# Replacing residues in a minibinder against IF-3

The target is translation initiation factor IF-3, and the starting design is a helical minibinder of 82 residues. Every structure and effect described here comes from a prediction model, not from measurement.

Target sequence: MKNKNQKTNHRINDSITSIDIRLVGDNVKNGIYSLRYSLNLAKNLGLDLVEINPNMSPPVCKLLDYNKFLYEQKKKQKKLKQNQVKEIRFGPQIYEHDYEFKKNNARKFLQEGSKVRLIVFFKGRSIIYKNQGEVLLFRLARDLEDCSKTERMPYLEGKRMFLVLTPKII

Starting design: SERRLRRQNRRLLRSARRLLRRIERLRSAGSPKGRRLISHVRALIDRIEAASASPTADQIRIFRFFLSQYAEDYREMARADQ

Predicted starting complex, target first:
């Protein structure tokens, strides 16, 4: 069993074990350098030698301020999360407690600044319930009107009906 | 009754068509926002027309909700054009 963890650490400076490395970036002529030379170059520039891609041969490294690099990566990830579209899925018939649970999740995502794509799935011949699906999506739009806006009416595409809620502008 | 629902649907259709004409007269009608709003109101009109023979109470509530949303969008755009 394999868990994928987002890599938050890189090999830097003395943690790099390769004899040769490929340096890239705007502050160095791209090419293959010895580890020792590259460490001296990083030291002279007041930067870190950071192994960006360990899977290449030789591994790819950059000369950069590692703490600044980590800060900028966190900012990019935070910006991407704010712009994420969250999906919430429904059957055309739903019990009230499941409705409230999913509505509350949608509200939470909208309050966090995410768009929410509401999807009603119709299995097999359940497309006969398309009116119920449309009413369900309308109920959600109305119940979440205080924190969201929608412009497009619910629309059917294949066996799925969609409604996108956007957070109200701060 | 079916007669009342058809009357309500006709009233919604007239209101949606009137709203479309007002949007199209805006200075900003050609903007990306204006074009999207026009597209959405036209889609609403098409749905109201398609329902005209036998509109359901649920359809009327849905049409009224979206028409109200688009009317507010129009008012925001009209204020920005001043």
């Amino acid at each position: 069993m394999k868990n994928k963890n987002q890599k938050t650490n890189h090999r830097i400076n003395d943690s790099i074990t390769s004899i040769d490395i490929r340096l890239v970036g705007d502050n160095v002529k791209n090419g293959i350098y010895s580890l020792r030379y590259s460490l001296n170059l990083a030291k002279n520039l007041g930067l870190d030698l950071v192994e960006i891609n360990p899977n290449m041969s030789p591994p790819v490294c950059k000369l950069l301020d590692y703490n600044k690099f980590l800060y900028e990566q966190k900012k990019k990830q935070k910006k991407l999360k704010q712009n994420q579209v969250k999906e919430i899925r429904f059957g055309p018939q739903i019990y009230e407690h499941d409705y409230e649970f999913k509505k509350n999740n949608a509200r939470k995502f909208l309050q966090e600044g995410s768009k929410v794509r509401l999807i009603v799935f119709f299995k097999g011949r359940s497309i006969i319930y398309k009116n119920q699906g449309e009413v369900l999506l309308f109920r959600l739009a109305r119940d979440l009107e205080d924190c969201s806006k929608t412009e497009r009416m619910p629309y059917l595409e294949g066996k799925r009906m969609f409604l996108v809620l956007t957070p109200k502008i701060i | 009754s079916e007669r009342r629902l058809r009357r309500q649907n006709r009233r919604l259709l007239r209101s949606a068509r009137r709203l479309l004409r007002r949007i199209e007269r805006l200075r900003s009608a050609g903007s990306p926002k204006g074009r999207r709003l026009i597209s959405h109101v036209r889609a609403l009109i098409d749905r109201i027309e398609a329902a005209s023979a036998s509109p359901t109470a649920d359809q009327i509530r849905i049409f009224r909700f979206f028409l109200s949303q688009y009317a507010e969008d129009y008012r925001e755009m009209a204020r920005a054009d001043q």

The binder lies with helices 2 and 3 against a target helix carrying E134, V135, F138, A141 and R142, and against loop residues from E145 to P154. Any residue numbered above 82 belongs to the target.

From helix 2, H40 rests on E151 and R152, L44 touches M153, and R47 lies against M153 while forming a salt bridge with E134. Along helix 3, D58 meets V135, and R61, I62 and F65 gather around F138. F63 and F66 contact M153. Farther along, Q69 hydrogen-bonds to E145, Y70 hydrogen-bonds to the backbone of E151, and D73 and E76 both pair with K149.

## H40E

The H40E mutant is predicted to bind less strongly than the starting design. On helix 2, histidine packs against both E151 and R152. Glutamate gains a salt bridge with R152 but leaves E151, and the binder's Y70 loses its hold on E151 too. A new charge pair does not guarantee a gain, perhaps because this one puts an acid beside the target's own glutamate.

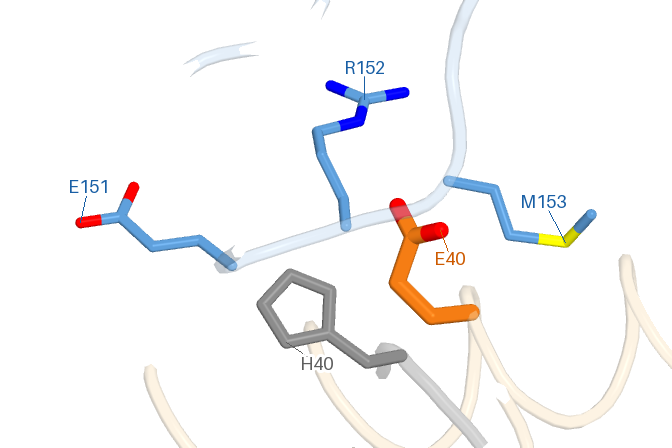
H40E beside target E151, R152 and M153, with the old side chain gray, the new one orange and the target's residues blue. Throughout, dashed lines are the polar contacts of just the one model drawn; the discussion ignores those that don't recur across predictions.

## H40A

H40A makes the binder a worse partner in the prediction. Alanine only grazes E151, and Y70 again lets go of that residue. The binder's Q69 shifts its hydrogen bond from E145 to the backbone of T150. Since alanine brings no charge, the result suggests that the histidine ring itself usefully covers this part of the loop.

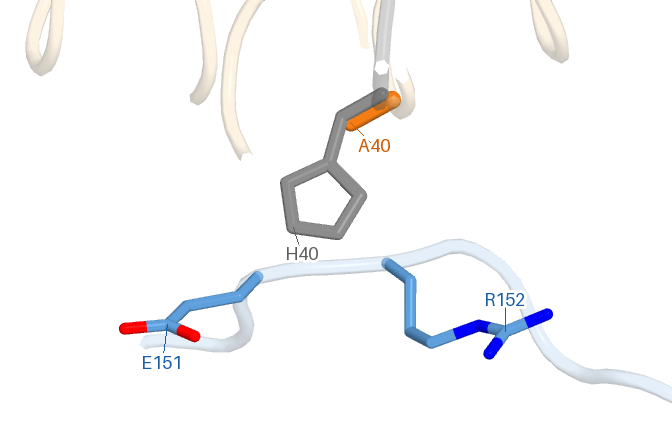
H40A with target E151 and R152.

## F66R

According to the model, F66R probably impairs recognition of the target severely. The phenylalanine on helix 3 sits against T150, M153 and P154, a largely nonpolar patch well suited to an aromatic ring. With arginine, the model cannot place the binder reliably. Burying a charge here is probably costly.

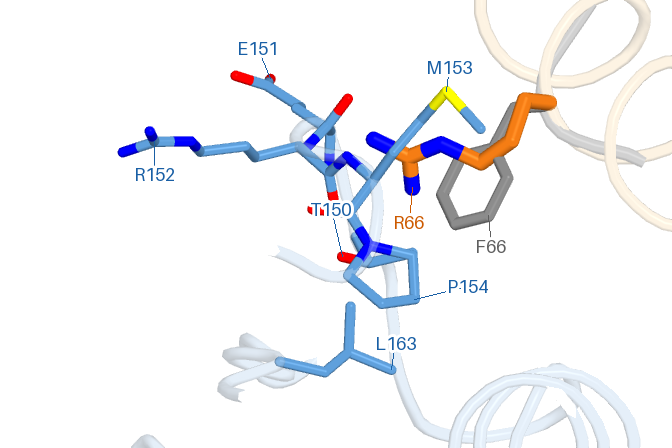
F66R laid onto the earlier design's pose, with target T150, M153, P154 and L163.

## R47I

For R47I, predicted binding strength drops sharply. Arginine reaches from helix 2 to pair with E134 while lying against M153. Isoleucine is nonpolar enough to suit methionine, but it is shorter and cannot form a salt bridge. No dependable pose emerges, which suggests that reach, charge or both matter here.

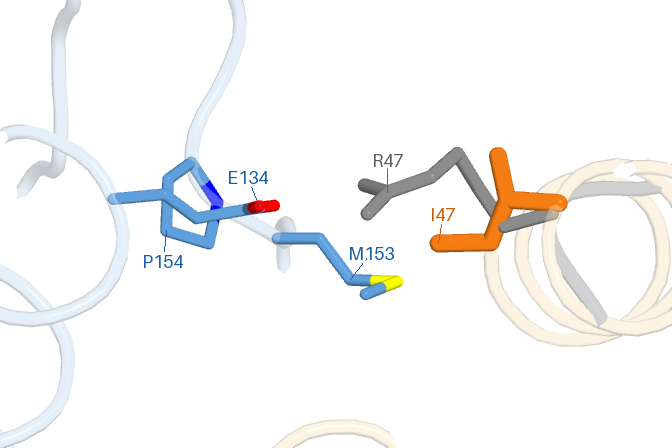
R47I laid onto the earlier design's pose, with target E134, M153 and P154.

## F66D/Q69H

The F66D/Q69H mutant is expected to bind less strongly than the starting design, which is still the best design so far. The binder adopts a different pose. D66 hydrogen-bonds to the target's S34 and H69 rests on the target's R36, in place of the old contacts around M153 and E145. Losing the ring at 66 may dislodge the binder, but the two replacements cannot be judged separately.

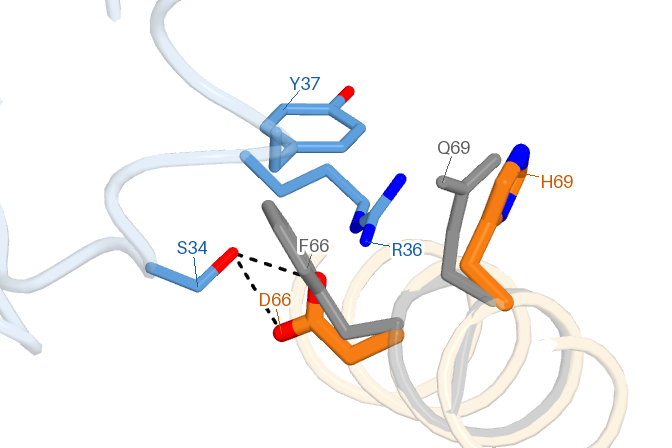
F66D/Q69H with the old binder laid onto the new pose, near target S34, R36 and Y37.

## D73N

D73N improves predicted binding. On helix 3, aspartate forms a salt bridge with K149, whereas asparagine gives that up and only brushes E151. Elsewhere, I62 gains contact with V135 and Y70 gains a hydrogen bond to the backbone of M153. Removing a negative charge near E151 may let the helix settle more closely. D73N is carried forward into the following mutants.

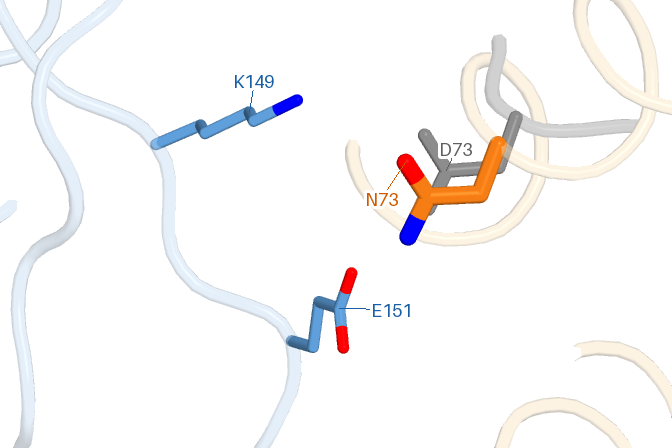
D73N with target K149 and E151.

## Q69R

Q69R probably weakens recognition, according to the model. Glutamine on helix 3 hydrogen-bonds to E145. Arginine might seem a natural partner for that acid, yet it makes only glancing contact with E145, K149 and T150. F66 also loses contact with R152, and Y70 loses its bond to M153. The longer, charged side chain may fit poorly so close to K149.

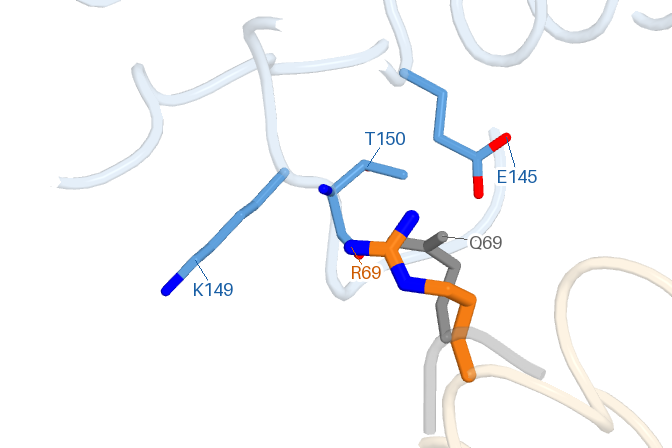
Q69R with target E145, K149 and T150.

## R61Q/F66N

With R61Q/F66N, computed binding strength falls steeply. In the best design so far, R61 packs on F138 but sits close to the like charge of R142, while F66 contacts T150, R152, M153, P154 and L163. Glutamine would remove that repulsion, yet the mutant has no reliable pose. The loss of F66 is a plausible cause, given F66R, though R61Q is not tested alone.

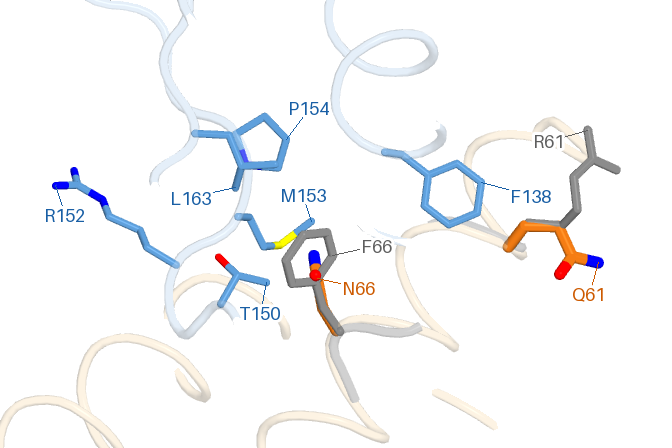
R61Q/F66N laid onto the earlier design's pose, with target F138, T150, R152, M153, P154 and L163.

## R47N/N73R

The R47N/N73R mutant is predicted to bind far less strongly than the best design so far. Asparagine at 47 cannot reproduce arginine's salt bridge with E134, and arginine at 73 replaces a small side chain at the edge of E151. The model finds no convincing placement. This echoes R47I, but either replacement could contribute.

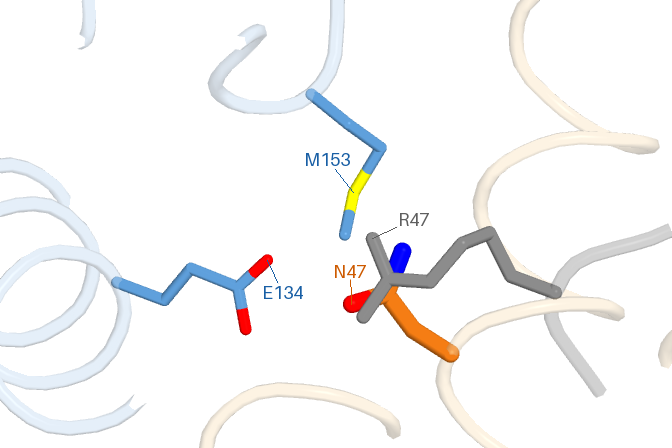
R47N with target E134 and M153.

## S15E/N73M

S15E/N73M worsens binding in the prediction. Position 15, on helix 1, has no steady contact with the target as either residue. Methionine at 73 packs on E151 more fully than asparagine does, but the I62 contact with V135 and the Y70 bond to M153 both disappear. More contact at one position may cost fit elsewhere, although an indirect effect of S15E remains possible.

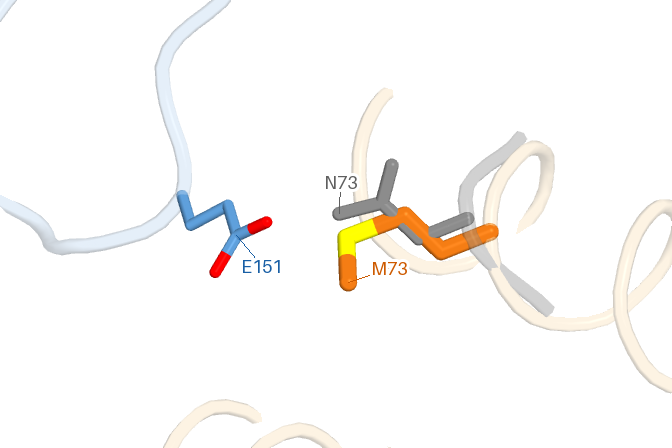
N73M with target E151.

## S39D

By the model's account, S39D probably leaves recognition about the same. Neither serine nor aspartate at this helix 2 position consistently touches the target, which may explain why the charge is tolerated. I62 loses V135 and F66 loses R152, so individual contacts can disappear without a clear penalty. The replacement is not kept.

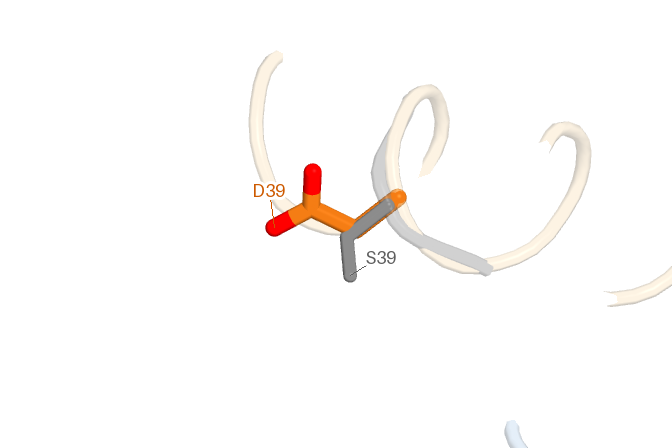
S39D, with no target residue close enough to be drawn.

## F65S

For F65S, expected binding strength shrinks greatly. This helix 3 phenylalanine spreads across F138, A141, R142 and E145, meeting an aromatic ring and the nonpolar portions of its neighbours. Serine is much too small to cover that surface, and the binder can no longer be positioned with confidence. F65 appears to be an anchor.

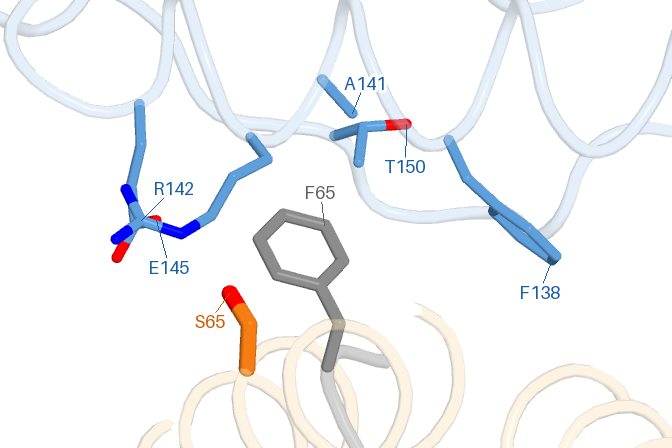
F65S with target F138, A141, R142, E145 and T150.

## Q69M/N73V

The Q69M/N73V mutant is computed to bind much less strongly than the best design so far. Methionine rests on T150 but lacks glutamine's hydrogen bond to E145, and valine has no lasting target contact where asparagine brushed E151. Y70 also loses its bond to M153. This stretch of helix 3 seems to prefer polar side chains, though neither replacement can be singled out.

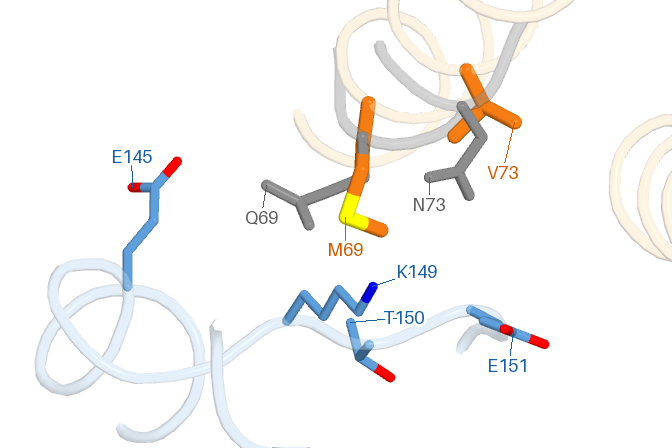
Q69M/N73V with target E145, K149, T150 and E151.

## F65Y

F65Y makes predicted binding worse. Tyrosine keeps the contacts with F138 and R142 but not those with A141 and E145. R61 also comes away from F138, and Q69 loses its bond to E145. The added hydroxyl probably shifts the ring out of a snug fit. Taken with F65S, this suggests that the site is particular about shape as well as size.

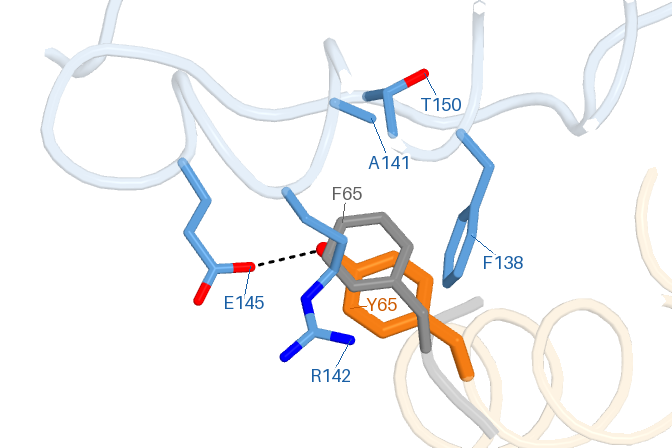
F65Y with target F138, A141, R142, E145 and T150.

## I38R/I48L

The model suggests that I38R/I48L enhances recognition. Both positions are on helix 2, and neither makes steady target contact before or after. At the interface, Q69 gains a hydrogen bond to the backbone of T150 while Y70 loses its bond to the backbone of E151. These contacts do not clearly explain the gain, and neither replacement can take the credit alone. Both join D73N in the best design so far.

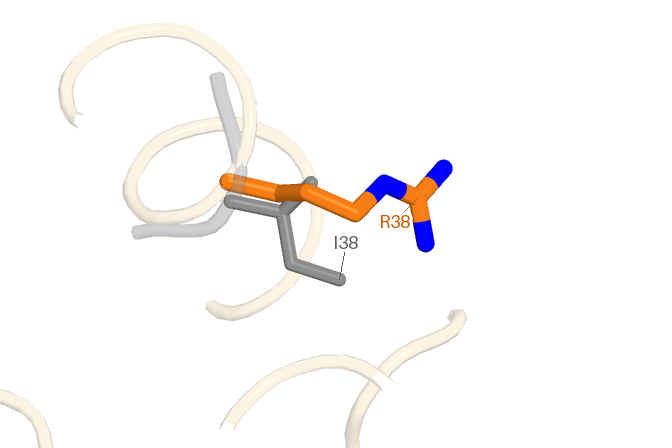
I38R, with no target residue close enough to be drawn.

## Y70F

With Y70F, predicted binding strength grows. Tyrosine on helix 3 packs on R152 and hydrogen-bonds to the backbone of M153. Phenylalanine lacks the hydroxyl and instead lies across E151, R152 and M153, while F66 gains contact with F138. Broader packing appears to be worth more here than the hydrogen bond. Y70F is carried forward.

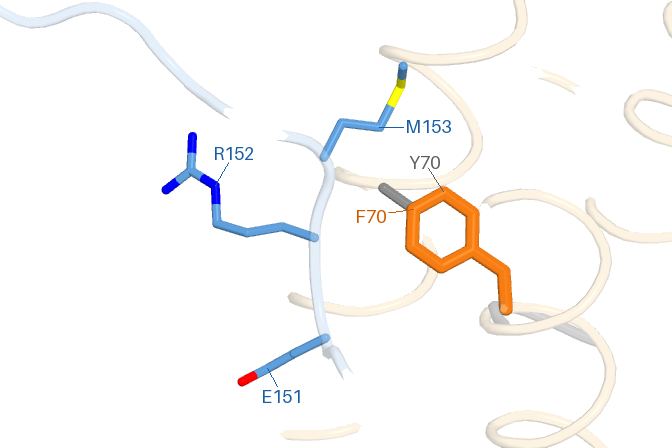
Y70F with target E151, R152 and M153.

## H40Y

The H40Y mutant is predicted to bind about as strongly as the best design so far. Tyrosine rests on E151 and R152 just as histidine does. Set beside the glutamate and alanine mutants, this suggests that position 40 benefits from a flat ring and can accept more than one kind. Histidine stays.

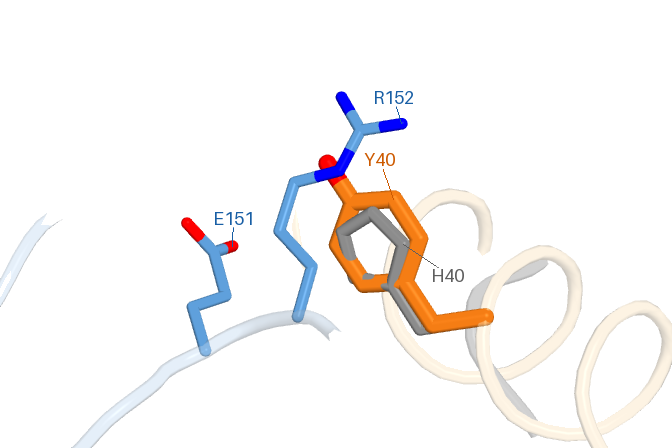
H40Y with target E151 and R152.

## I62L/Q69L

I62L/Q69L makes modelled binding far worse. Leucine at 62 keeps E134 and F138 but misses V135. Leucine at 69 touches T150 but cannot make glutamine's hydrogen bonds to E145 and T150. R47 gains contact with M153, while F66 loses F138 and L163, and F70 loses E151. The lost hydrogen bonds are a plausible cause, though altered branching at 62 may also disturb the packing.

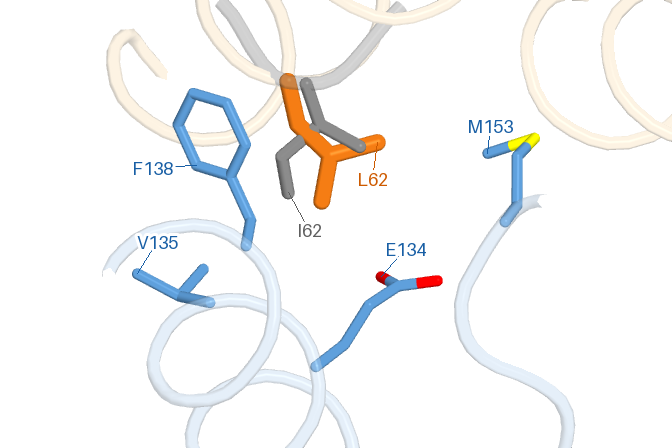
I62L with target E134, V135, F138 and M153.

## The final design

The best design overall carries I38R, I48L, Y70F and D73N. It has a confidently modelled interface and is predicted to bind far better than the start. In this complex, N73 hydrogen-bonds to the backbone of T150, the binder's R36 forms a salt bridge with E151, and E76 still pairs with K149.

Final design: SERRLRRQNRRLLRSARRLLRRIERLRSAGSPKGRRLRSHVRALIDRLEAASASPTADQIRIFRFFLSQFAENYREMARADQ

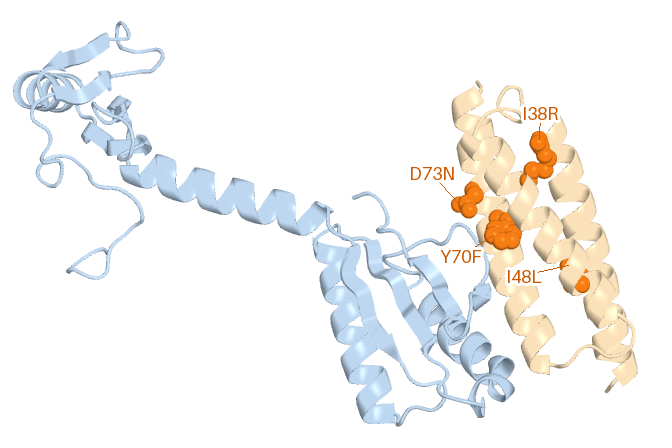
The whole final complex, with the target pale blue, the binder pale orange and the side chains that differ from the start as orange spheres.

## What this target wants from a binder

The predictions favor phenylalanines on helix 3: F65 against the target helix around F138, F66 on the patch around M153 and P154, and F70 across E151 to M153. L44, I62 and F63 add nonpolar packing, although none is tested alone. On helix 2, they favor arginine at 47 to reach E134, and a ring, histidine or tyrosine, at 40.

Toward the loop, neutral amides fare best among the residues tried. Glutamine at 69 hydrogen-bonds to E145 and T150, and asparagine at 73 is preferred to aspartate despite the lost salt bridge.

The predictions argue against serine at 65, charged or small polar residues at 66, tyrosine in place of phenylalanine at 65 or 70, alanine or glutamate at 40, shorter uncharged residues at 47, and arginine at 69. Nonpolar residues at 69 and 73 also fare poorly, though they appear only alongside other replacements.